User: The site on this DUF504 domain-containing protein from Thermoprotei mixes acidic and basic side chains with hydrophobic ones, spread over helices, strands and loops. How does an antibody Fv cover such a surface without burying charges that have no partner?

Target: MTRKTILGILKEIRYSQVKNKYRIYIKDRMISQGVKVISGEEIAGITQLDQILLVDGTIIPVHRVLRIEADGKVLIDRSTSPGRR

Starting Fv: VH: EVQLVESGGGLVQPGGSLRLSCAASGFTFSHKSMTWVRQAPGKGLEWVSVIYILGGTYYADSVKGRFTISRHNSKNTLFLQMNSLRAEDTAVYYCARGSAPFILDVWGQGTTVTVSS VL: DIQMTQSPSSLSASVGDRVTITCRASQSINTQLNWYQQKPGKAPKLLIFAANLLYTGAPSRFSGSGSGTDFTLTISSLQPEDFATYYCQQDLSTKSTTFGQGTKLEIK

A model of the two together, with the target as the first chain:
Amino acid sequence: MTRKTILGILKEIRYSQVKNKYRIYIKDRMISQGVKVISGEEIAGITQLDQILLVDGTIIPVHRVLRIEADGKVLIDRSTSPGRR
Amino acid sequence: EVQLVESGGGLVQPGGSLRLSCAASGFTFSHKSMTWVRQAPGKGLEWVSVIYILGGTYYADSVKGRFTISRHNSKNTLFLQMNSLRAEDTAVYYCARGSAPFILDVWGQGTTVTVSS
Amino acid sequence: DIQMTQSPSSLSASVGDRVTITCRASQSINTQLNWYQQKPGKAPKLLIFAANLLYTGAPSRFSGSGSGTDFTLTISSLQPEDFATYYCQQDLSTKSTTFGQGTKLEIK
């Protein structure tokens, strides 16, 4: 079984029947130390460059993902890993 | 400028009906969940209903079966159909834009509903 | 159904004071807790989301902390414009949300 990655989780969300259970925390470039939260319903796809495509056309690099939750349970959390950029 | 403007409030007798509207501008309406929250005079905030991006709807127990949330995405408009109104439905009704889905980052100014004989 | 209880119901404080308002959930909500400010006659405004994340444009004197069932909102140096009622809100469930009963902050 391969390890879960942010891309692997995002692909699971894309095909999920219950996308609104997912909450994705994203570093916000417009605000110092800012964080944006999106739901799985806002993900339209994954680009050929392994980036998140949102339904509004916004493209977010995967490295901006800080944390992903499902039903309040943390699936992945980079914010506790020092030196991660 | 992101804006939400509620309308359709008024005075109505118990058992009556009223339809609230919320006009949205300044963002892609179809890409956000939308929520109704009410506040009775001198009281706190009470969640009423949500409609999700993909069309799922949920209601507070106090309004289930009487209220219906809906949206018209091409008109950037949220609705709340309120039937079988009761005195305890008297409140200011706010529409709010949500992400994830109950982080309510933009609110309208509210429209007042008074249910009184 | 998740109940949210705020404490205190009201308080008075002086400009410059450090103010703390608490919120307790009837069950664990992890960090899915938001704070709103409402001034008389106005709609609420989002201040804090996800327990401790400051919303865009909210003053930096506001901060949030906590996880599980116990949460706090702190104003580090109270300003005259902070006279308002503050509400916490849990958003753990995708099918419903609940607000605390509110804390009214009066400036002495």
């Amino acid at each position: 079984m391969t390890r879960k990655t942010i891309l692997g989780i995002l692909k699971e969300i894309r095909y999920s029947q219950v996308k609104n259970k997912y909450r994705i925390y994203i570093k916000d470039r417009m605000i110092s130390q800012g964080v944006k939260v999106i739901s799985g319903e806002e993900i339209a796809g994954i680009t050929q460059l392994d980036q998140i495509l949102l339904v509004d056309g916004t493209i977010i690099p995967v490295h901006r993902v800080l944390r992903i939750e499902a039903d309040g349970k943390v699936l992945i959390d980079r914010s506790t890993s020092p030196g991660r950029r | 400028e992101v804006q939400l403007v509620e309308s359709g409030g008024g005075l109505v007798q118990p058992g009556g009906s009223l339809r609230l509207s919320c006009a949205a501008s300044g963002f892609t309406f179809s890409h956000k969940s939308m929520t109704w929250v009410r506040q009775a005079p001198g009281k706190g905030l009470e969640w009423v209903s949500v409609i999700y991006i993909l069309g799922g709807t949920y209601y507070a127990d106090s309004v289930k079966g009487r209220f219906t949330i809906s949206r018209h995405n091409s008109k950037n408009t949220l609705f709340l159909q309120m039937n079988s109104l009761r005195a305890e439905d008297t409140a200011v009704y706010y529409c709010a834009r949500g992400s994830a889905p109950f982080i309510l980052d933009v609110w309208g100014q509210g429209t007042t509903v008074t249910v009184s004989s | 159904d998740i109940q949210m209880t705020q404490s205190p119901s009201s308080l008075s404080a002086s400009v410059g004071d450090r103010v703390t308002i608490t919120c307790r959930a009837s069950q664990s909500i992890n960090t899915q807790l938001n704070w709103y400010q409402q001034k008389p006659g106005k709609a609420p405004k989002l201040l804090i989301f996800a327990a401790n994340l400051l919303y865009t444009g909210a003053p930096s004197r506001f901060s949030g902390s906590g996880s599980g069932t116990d949460f706090t909102l702190t104003i580090s140096s109270l300003q005259p414009e902070d006279f308002a009622t503050y509400y916490c809100q849990q958003d753990l469930s995708t099918k419903s949300t609940t607000f605390g009963q509110g804390t009214k902050l009066e400036i002495k």

Advisor: We can explore that through replacements, comparing each trial with the reference, the best design so far. All structures and binding changes here are computed, with none measured at the bench. Numbering runs sequentially along each antibody chain.

User: What does heavy-chain Y52R + light-chain L53R do?

Advisor: Heavy-chain Tyr52 rests against target Asn20 and Glu41, and light-chain Leu53 against target Tyr25 and Val35. The pair is predicted to be strongly deleterious, and no reliable pose emerges. A charge on the hydrophobic Tyr25 and Val35 patch could be costly, though this trial cannot separate the replacements.

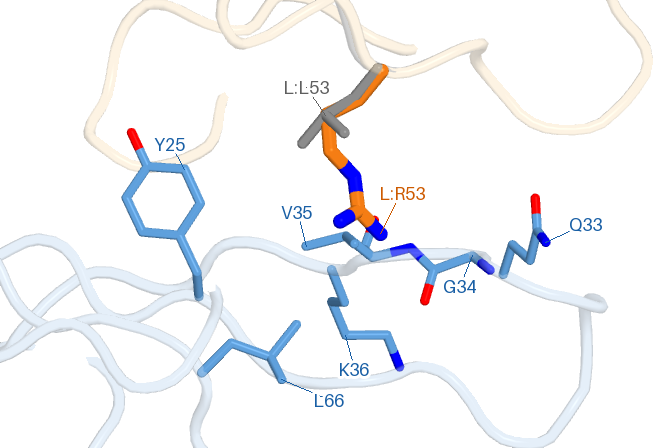
Light-chain L53R is overlaid on the earlier pose near target Tyr25 and Val35, with the old side chain gray, the new one orange and target residues blue. These views use one predicted model apiece and draw its polar contacts as dashes; some don't hold up in repeat predictions, and the text doesn't count them.

User: And light-chain T31N + T94A?

Advisor: Thr31 only grazes target Arg67 and Glu69, while Thr94 lies against target Asn20 and Lys21. Together the replacements are predicted to be deleterious. The pose is uncertain, but alanine may give up useful contact by losing threonine's hydroxyl and methyl groups.

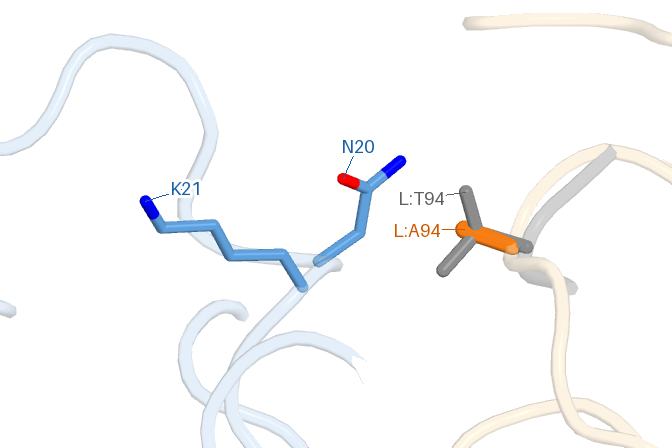
Light-chain T94A is shown with target Asn20 and Lys21.

User: What about heavy-chain A100T alone?

Advisor: Ala100, in CDR-H3, touches target Arg23 and hydrogen-bonds to it through its backbone. Threonine here is predicted to be strongly deleterious. There is no dependable pose to inspect, but a branched side chain may crowd a loop that lies close to the target.

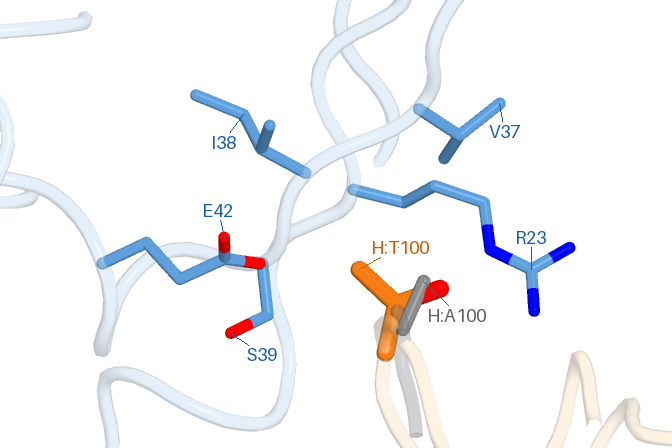
Heavy-chain A100T is overlaid on the earlier pose near target Arg23, Val37 and Ile38.

User: How does heavy-chain L54F + A100I fare?

Advisor: Leu54 leans on target Glu41, and Ala100 has its contacts with target Arg23. The prediction is deleterious, with the binding geometry unresolved. Isoleucine branches near the backbone just as threonine does, so crowding is again plausible, although phenylalanine's share is unknown.

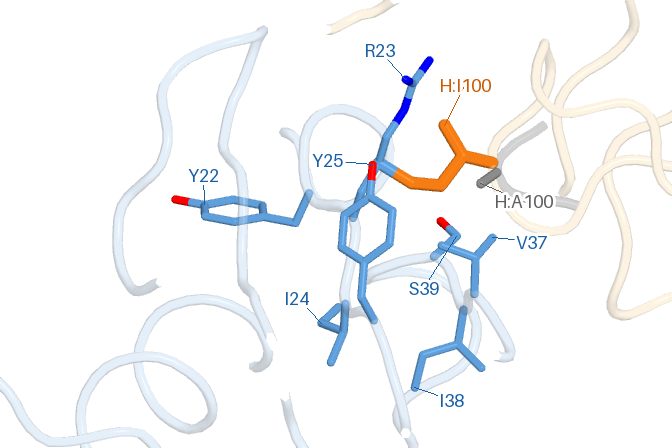
Heavy-chain A100I is shown with target Arg23, Tyr25, Val37 and Ile38.

User: What if heavy-chain Y52R is made by itself?

Advisor: This removes the ring lying against target Asn20 and Glu41, and is predicted to be neutral. Arginine keeps the Asn20 contact and forms a salt bridge with Glu41, but heavy-chain Lys32 loses its salt bridge to target Glu42, so the changes may cancel. This points to light-chain L53R as the likely problem in the earlier pair.

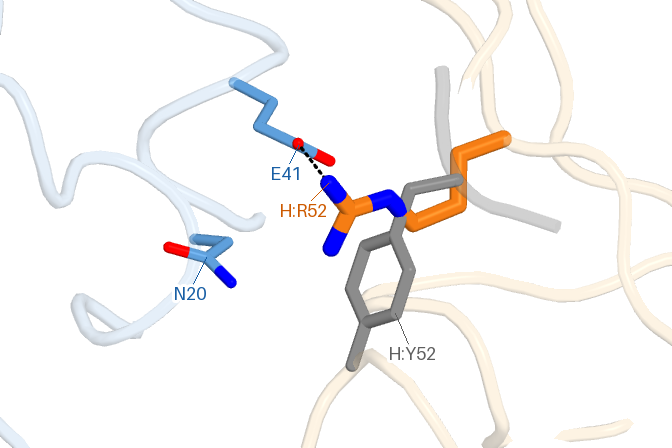
Heavy-chain Y52R is shown with target Asn20 and Glu41.

User: And heavy-chain I53A + L54A?

Advisor: Both CDR-H2 residues press on target Glu41, and Ile53 also makes a backbone hydrogen bond to it. Shortening both is predicted to be strongly deleterious, leaving no trustworthy pose. The side chains probably cover the glutamate's carbon stem and help position the loop.

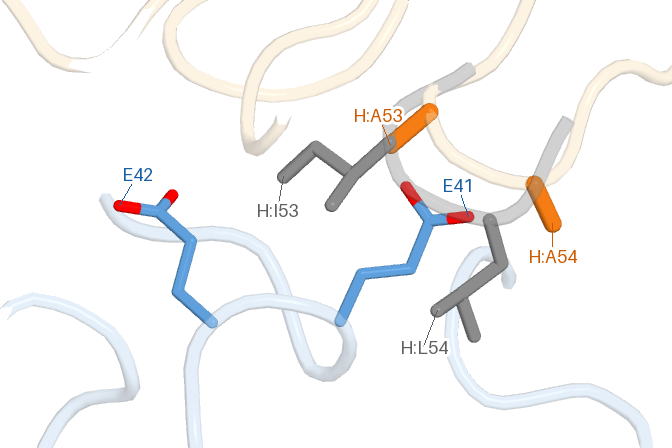
Heavy-chain I53A + L54A is shown with target Glu41 and Glu42.

User: What happens with light-chain A50G + L53I?

Advisor: Both original residues contact target Tyr25, and Leu53 also reaches target Val35. This combination is predicted to be deleterious, and its pose is unreliable. Losing a methyl group and moving a branch could each loosen the fit, even without adding polarity.

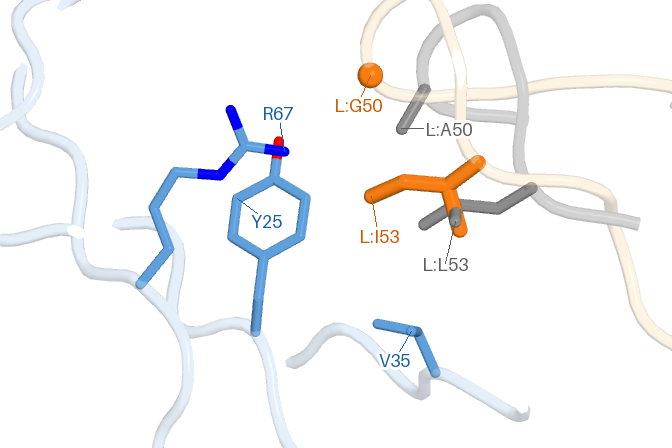
Light-chain A50G + L53I is shown with target Tyr25, Val35 and Arg67.

User: How about heavy-chain L54K + light-chain F49G?

Advisor: Heavy-chain Leu54 touches target Glu41, and light-chain Phe49, a framework residue, sits on target Val37. A strongly deleterious effect is predicted, with no settled pose. Removing the ring probably leaves a hydrophobic gap, and any attraction between lysine and Glu41 appears insufficient to compensate.

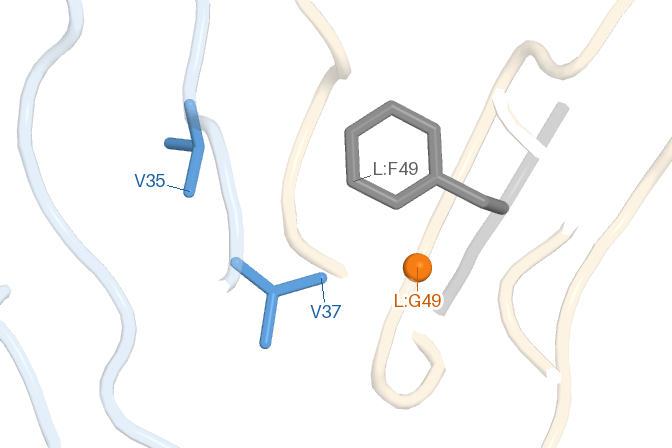
Light-chain F49G is shown with target Val35 and Val37.

User: What does heavy-chain Y52N do?

Advisor: It again replaces the tyrosine against target Asn20 and Glu41, and is predicted to be deleterious. No clear pose results. Since arginine is tolerated, the position may need reach, which the short asparagine lacks.

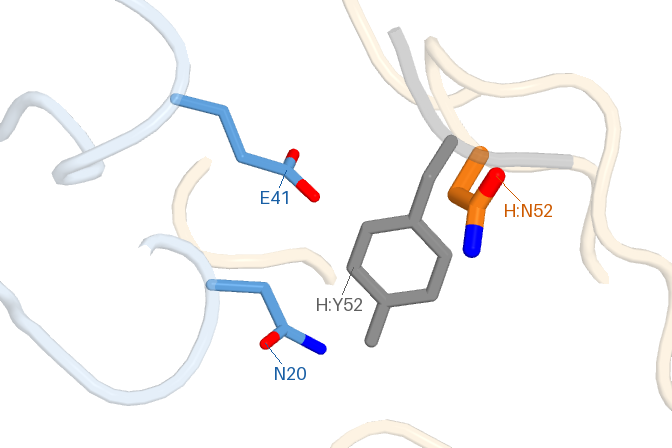
Heavy-chain Y52N is shown with target Asn20 and Glu41.

User: And heavy-chain T57I + light-chain N30S?

Advisor: Heavy-chain Thr57 has no persistent target contact, while light-chain Asn30 hydrogen-bonds to the backbone of target Gly72. The pair is predicted to be beneficial and becomes the reference. Ser30 keeps that bond and Ile57 still makes no lasting contact, so the contacts do not explain the gain.

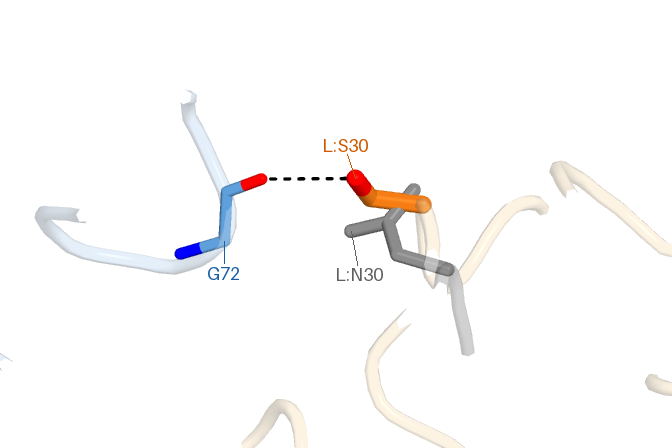
Light-chain N30S is shown with target Gly72.

User: What about heavy-chain L54Y + light-chain D91S?

Advisor: Heavy-chain Leu54 lies on target Glu41, and light-chain Asp91 forms a salt bridge with target Arg23. These replacements are predicted to be beneficial, and both carry forward. Tyr54 touches target Lys19 and Glu41, adding a backbone hydrogen bond to the latter. Ser91 bonds to Arg23 through its backbone, and heavy-chain Pro101 takes over Ala100's backbone bond to that arginine. Broader packing and these bonds may outweigh the lost salt bridge, but neither replacement can be credited alone.

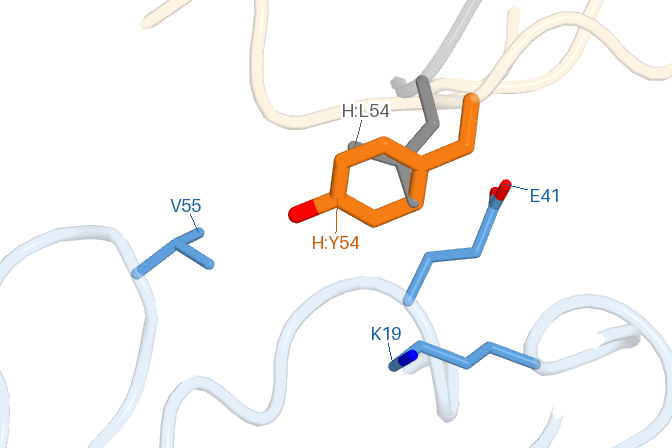
Heavy-chain L54Y is shown with target Lys19, Glu41 and Val55.

User: How does heavy-chain H31I compare?

Advisor: His31, in CDR-H1, contacts target Val55 and Asp56. Isoleucine is predicted to be beneficial and joins the reference. It keeps both contacts and reaches target Glu42, while heavy-chain Gly55 gains a backbone hydrogen bond to target Glu41. Light-chain Thr94 loses contacts with target Lys21 and Asp71. An aliphatic side chain may simply fit better against the valine.

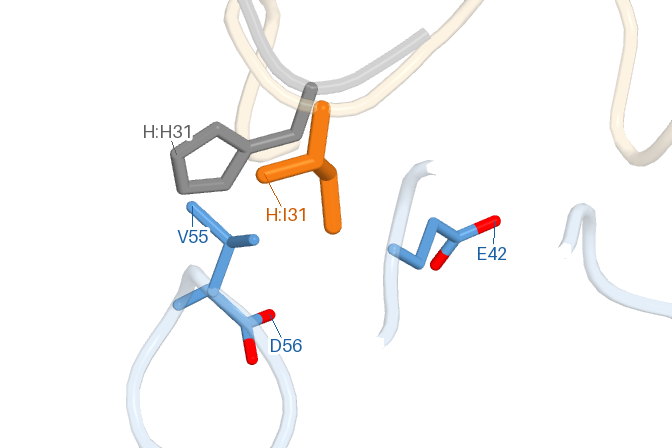
Heavy-chain H31I is shown with target Glu42, Val55 and Asp56.

User: And heavy-chain F29V + I53L?

Advisor: Phe29 has no stable target contact, whereas Ile53 packs against target Glu41 and bonds to it through its backbone. The predicted effect is beneficial, making this the reference. Leu53 preserves both interactions, and Val29 likewise lacks a stable contact. Heavy-chain Pro101 and light-chain Thr94 gain contact with target Asn20, while heavy-chain Ile31 leaves target Glu42. A subtle reseating of the loops may be responsible.

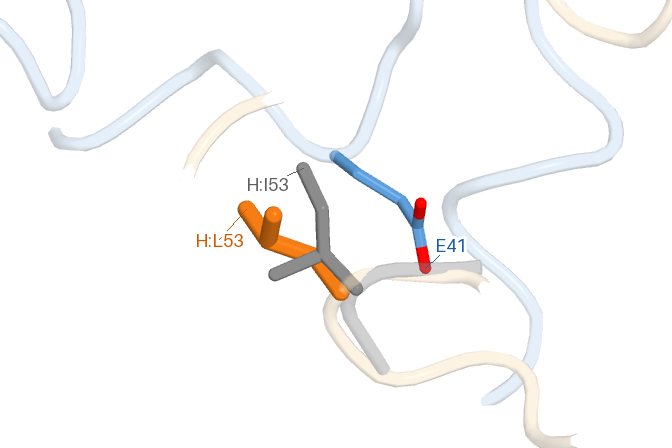
Heavy-chain I53L is shown with target Glu41.

User: What does light-chain Q32F do?

Advisor: In the reference, Gln32 hydrogen-bonds to target Arg23, Tyr25 and Glu69, and also rests on Arg23. Phenylalanine is predicted to be deleterious. It lies against target Glu69, Gly72 and Lys73, and light-chain Ser30 loses its bond to Gly72. The ring cannot reproduce the amide's hydrogen bonds, and new contacts nearby apparently fail to make up for them.

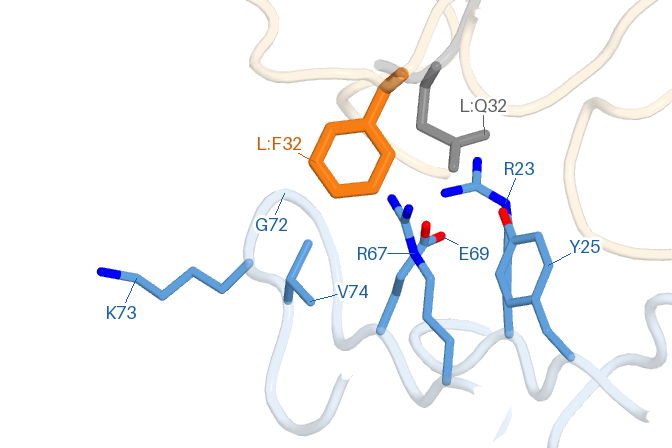
Light-chain Q32F is shown with target Arg23, Tyr25, Glu69, Gly72 and Lys73.

User: How about heavy-chain L53I + light-chain L92K?

Advisor: Heavy-chain Leu53 holds target Glu41, while light-chain Leu92 just brushes target Arg23, Asp71 and Gly72. The pair is predicted to be deleterious. Ile53 retains the Glu41 interactions, and Lys92 touches Asp71 and bonds to its backbone. However, heavy-chain Pro101 and light-chain Thr94 both leave target Asn20, which may cost more than the new bond supplies.

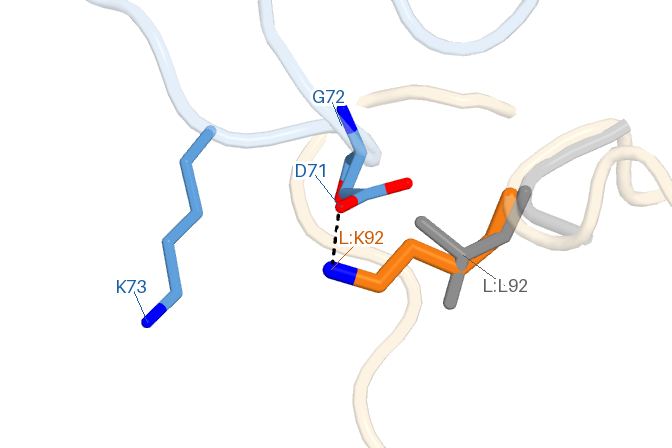
Light-chain L92K is shown with target Asp71, Gly72 and Lys73.

User: And heavy-chain S99R + light-chain F49M?

Advisor: Heavy-chain Ser99 skims target Val37, Ile38, Ser39 and Glu42, and light-chain Phe49 now covers target Tyr25, Val35 and Val37. This pairing is predicted to be strongly deleterious. Arg99 gains packing, a salt bridge to Glu42 and a backbone bond with Ser39, while Met49 keeps the ring's partners and adds target Lys36. Those gains do not explain the outcome. Arginine may displace CDR-H3, since heavy-chain Ala100 leaves Ile38 and Pro101 leaves Ser39, or methionine may fit less snugly than the ring.

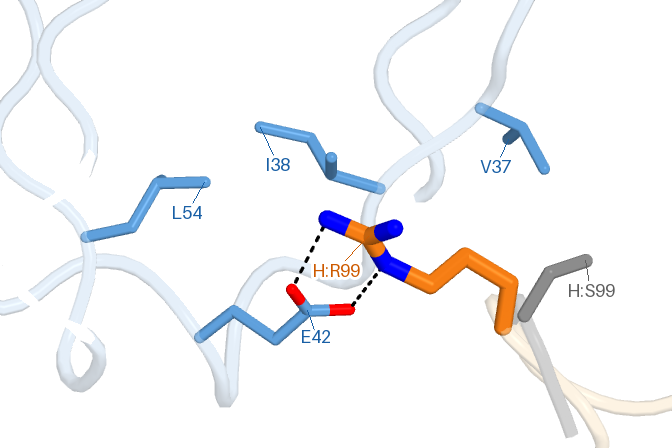
Heavy-chain S99R is shown with target Val37, Ile38 and Glu42.

User: What about light-chain L92Y + T94S?

Advisor: Leu92 lightly touches target Arg23, Asp71 and Gly72, and Thr94 contacts target Asn20 and Lys21. The prediction is deleterious. Tyr92 settles against Gly72, Ser94 keeps only Asn20, and heavy-chain Pro101 loses Asn20. Thinner packing there is a plausible cause, though either replacement could contribute.

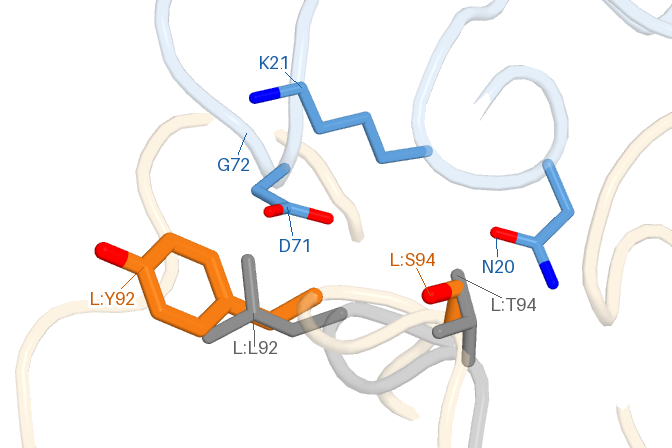
Light-chain L92Y + T94S is shown with target Asn20, Lys21, Asp71 and Gly72.

User: Which design comes out best overall?

Advisor: The reference carrying heavy-chain F29V + H31I + I53L + L54Y + T57I and light-chain N30S + D91S. Its modelled interface is confident, and the combined replacements are predicted to be strongly beneficial relative to the start.

Final Fv: VH: EVQLVESGGGLVQPGGSLRLSCAASGFTVSIKSMTWVRQAPGKGLEWVSVIYLYGGIYYADSVKGRFTISRHNSKNTLFLQMNSLRAEDTAVYYCARGSAPFILDVWGQGTTVTVSS VL: DIQMTQSPSSLSASVGDRVTITCRASQSISTQLNWYQQKPGKAPKLLIFAANLLYTGAPSRFSGSGSGTDFTLTISSLQPEDFATYYCQQSLSTKSTTFGQGTKLEIK

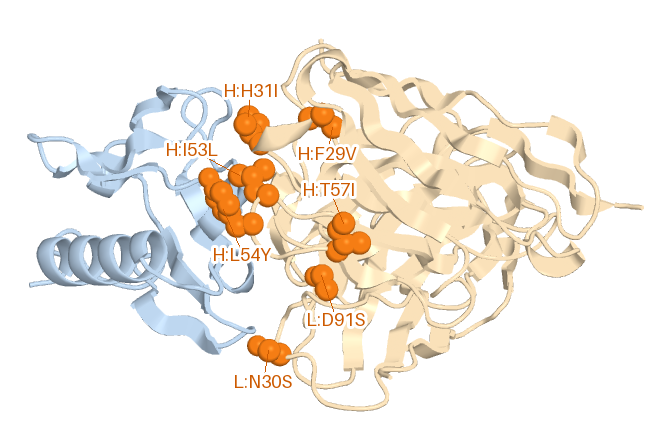
The final complex is shown with the target pale blue, the binder pale orange and side chains differing from the start as orange spheres.

User: So what does this target want from a binder?

Advisor: Around target Glu41, the predictions favor substantial heavy-chain side chains: tyrosine or arginine at 52, with Leu53 and Tyr54 supplying packing and backbone bonds. Nearby, heavy-chain Ile31 suits target Val55, and Lys32 pairs with target Glu42.

At target Arg23, they favor a small heavy-chain Ala100, backbone bonds from heavy-chain Pro101 and light-chain Ser91, and the amide of light-chain Gln32. Target Tyr25, Val35 and Val37 suit hydrophobic cover from light-chain Phe49, Ala50 and Leu53, while light-chain Thr94 covers target Asn20 and Lys21.

The predictions argue against branching at heavy-chain 100, shortening heavy-chain 52 or both 53 and 54, and putting phenylalanine at light-chain 32. Charging or thinning the hydrophobic cover also looks unfavorable, though that evidence comes from paired replacements. Neither trial that adds a modelled salt bridge improves the prediction, so close fit and well-placed hydrogen bonds appear the better guide.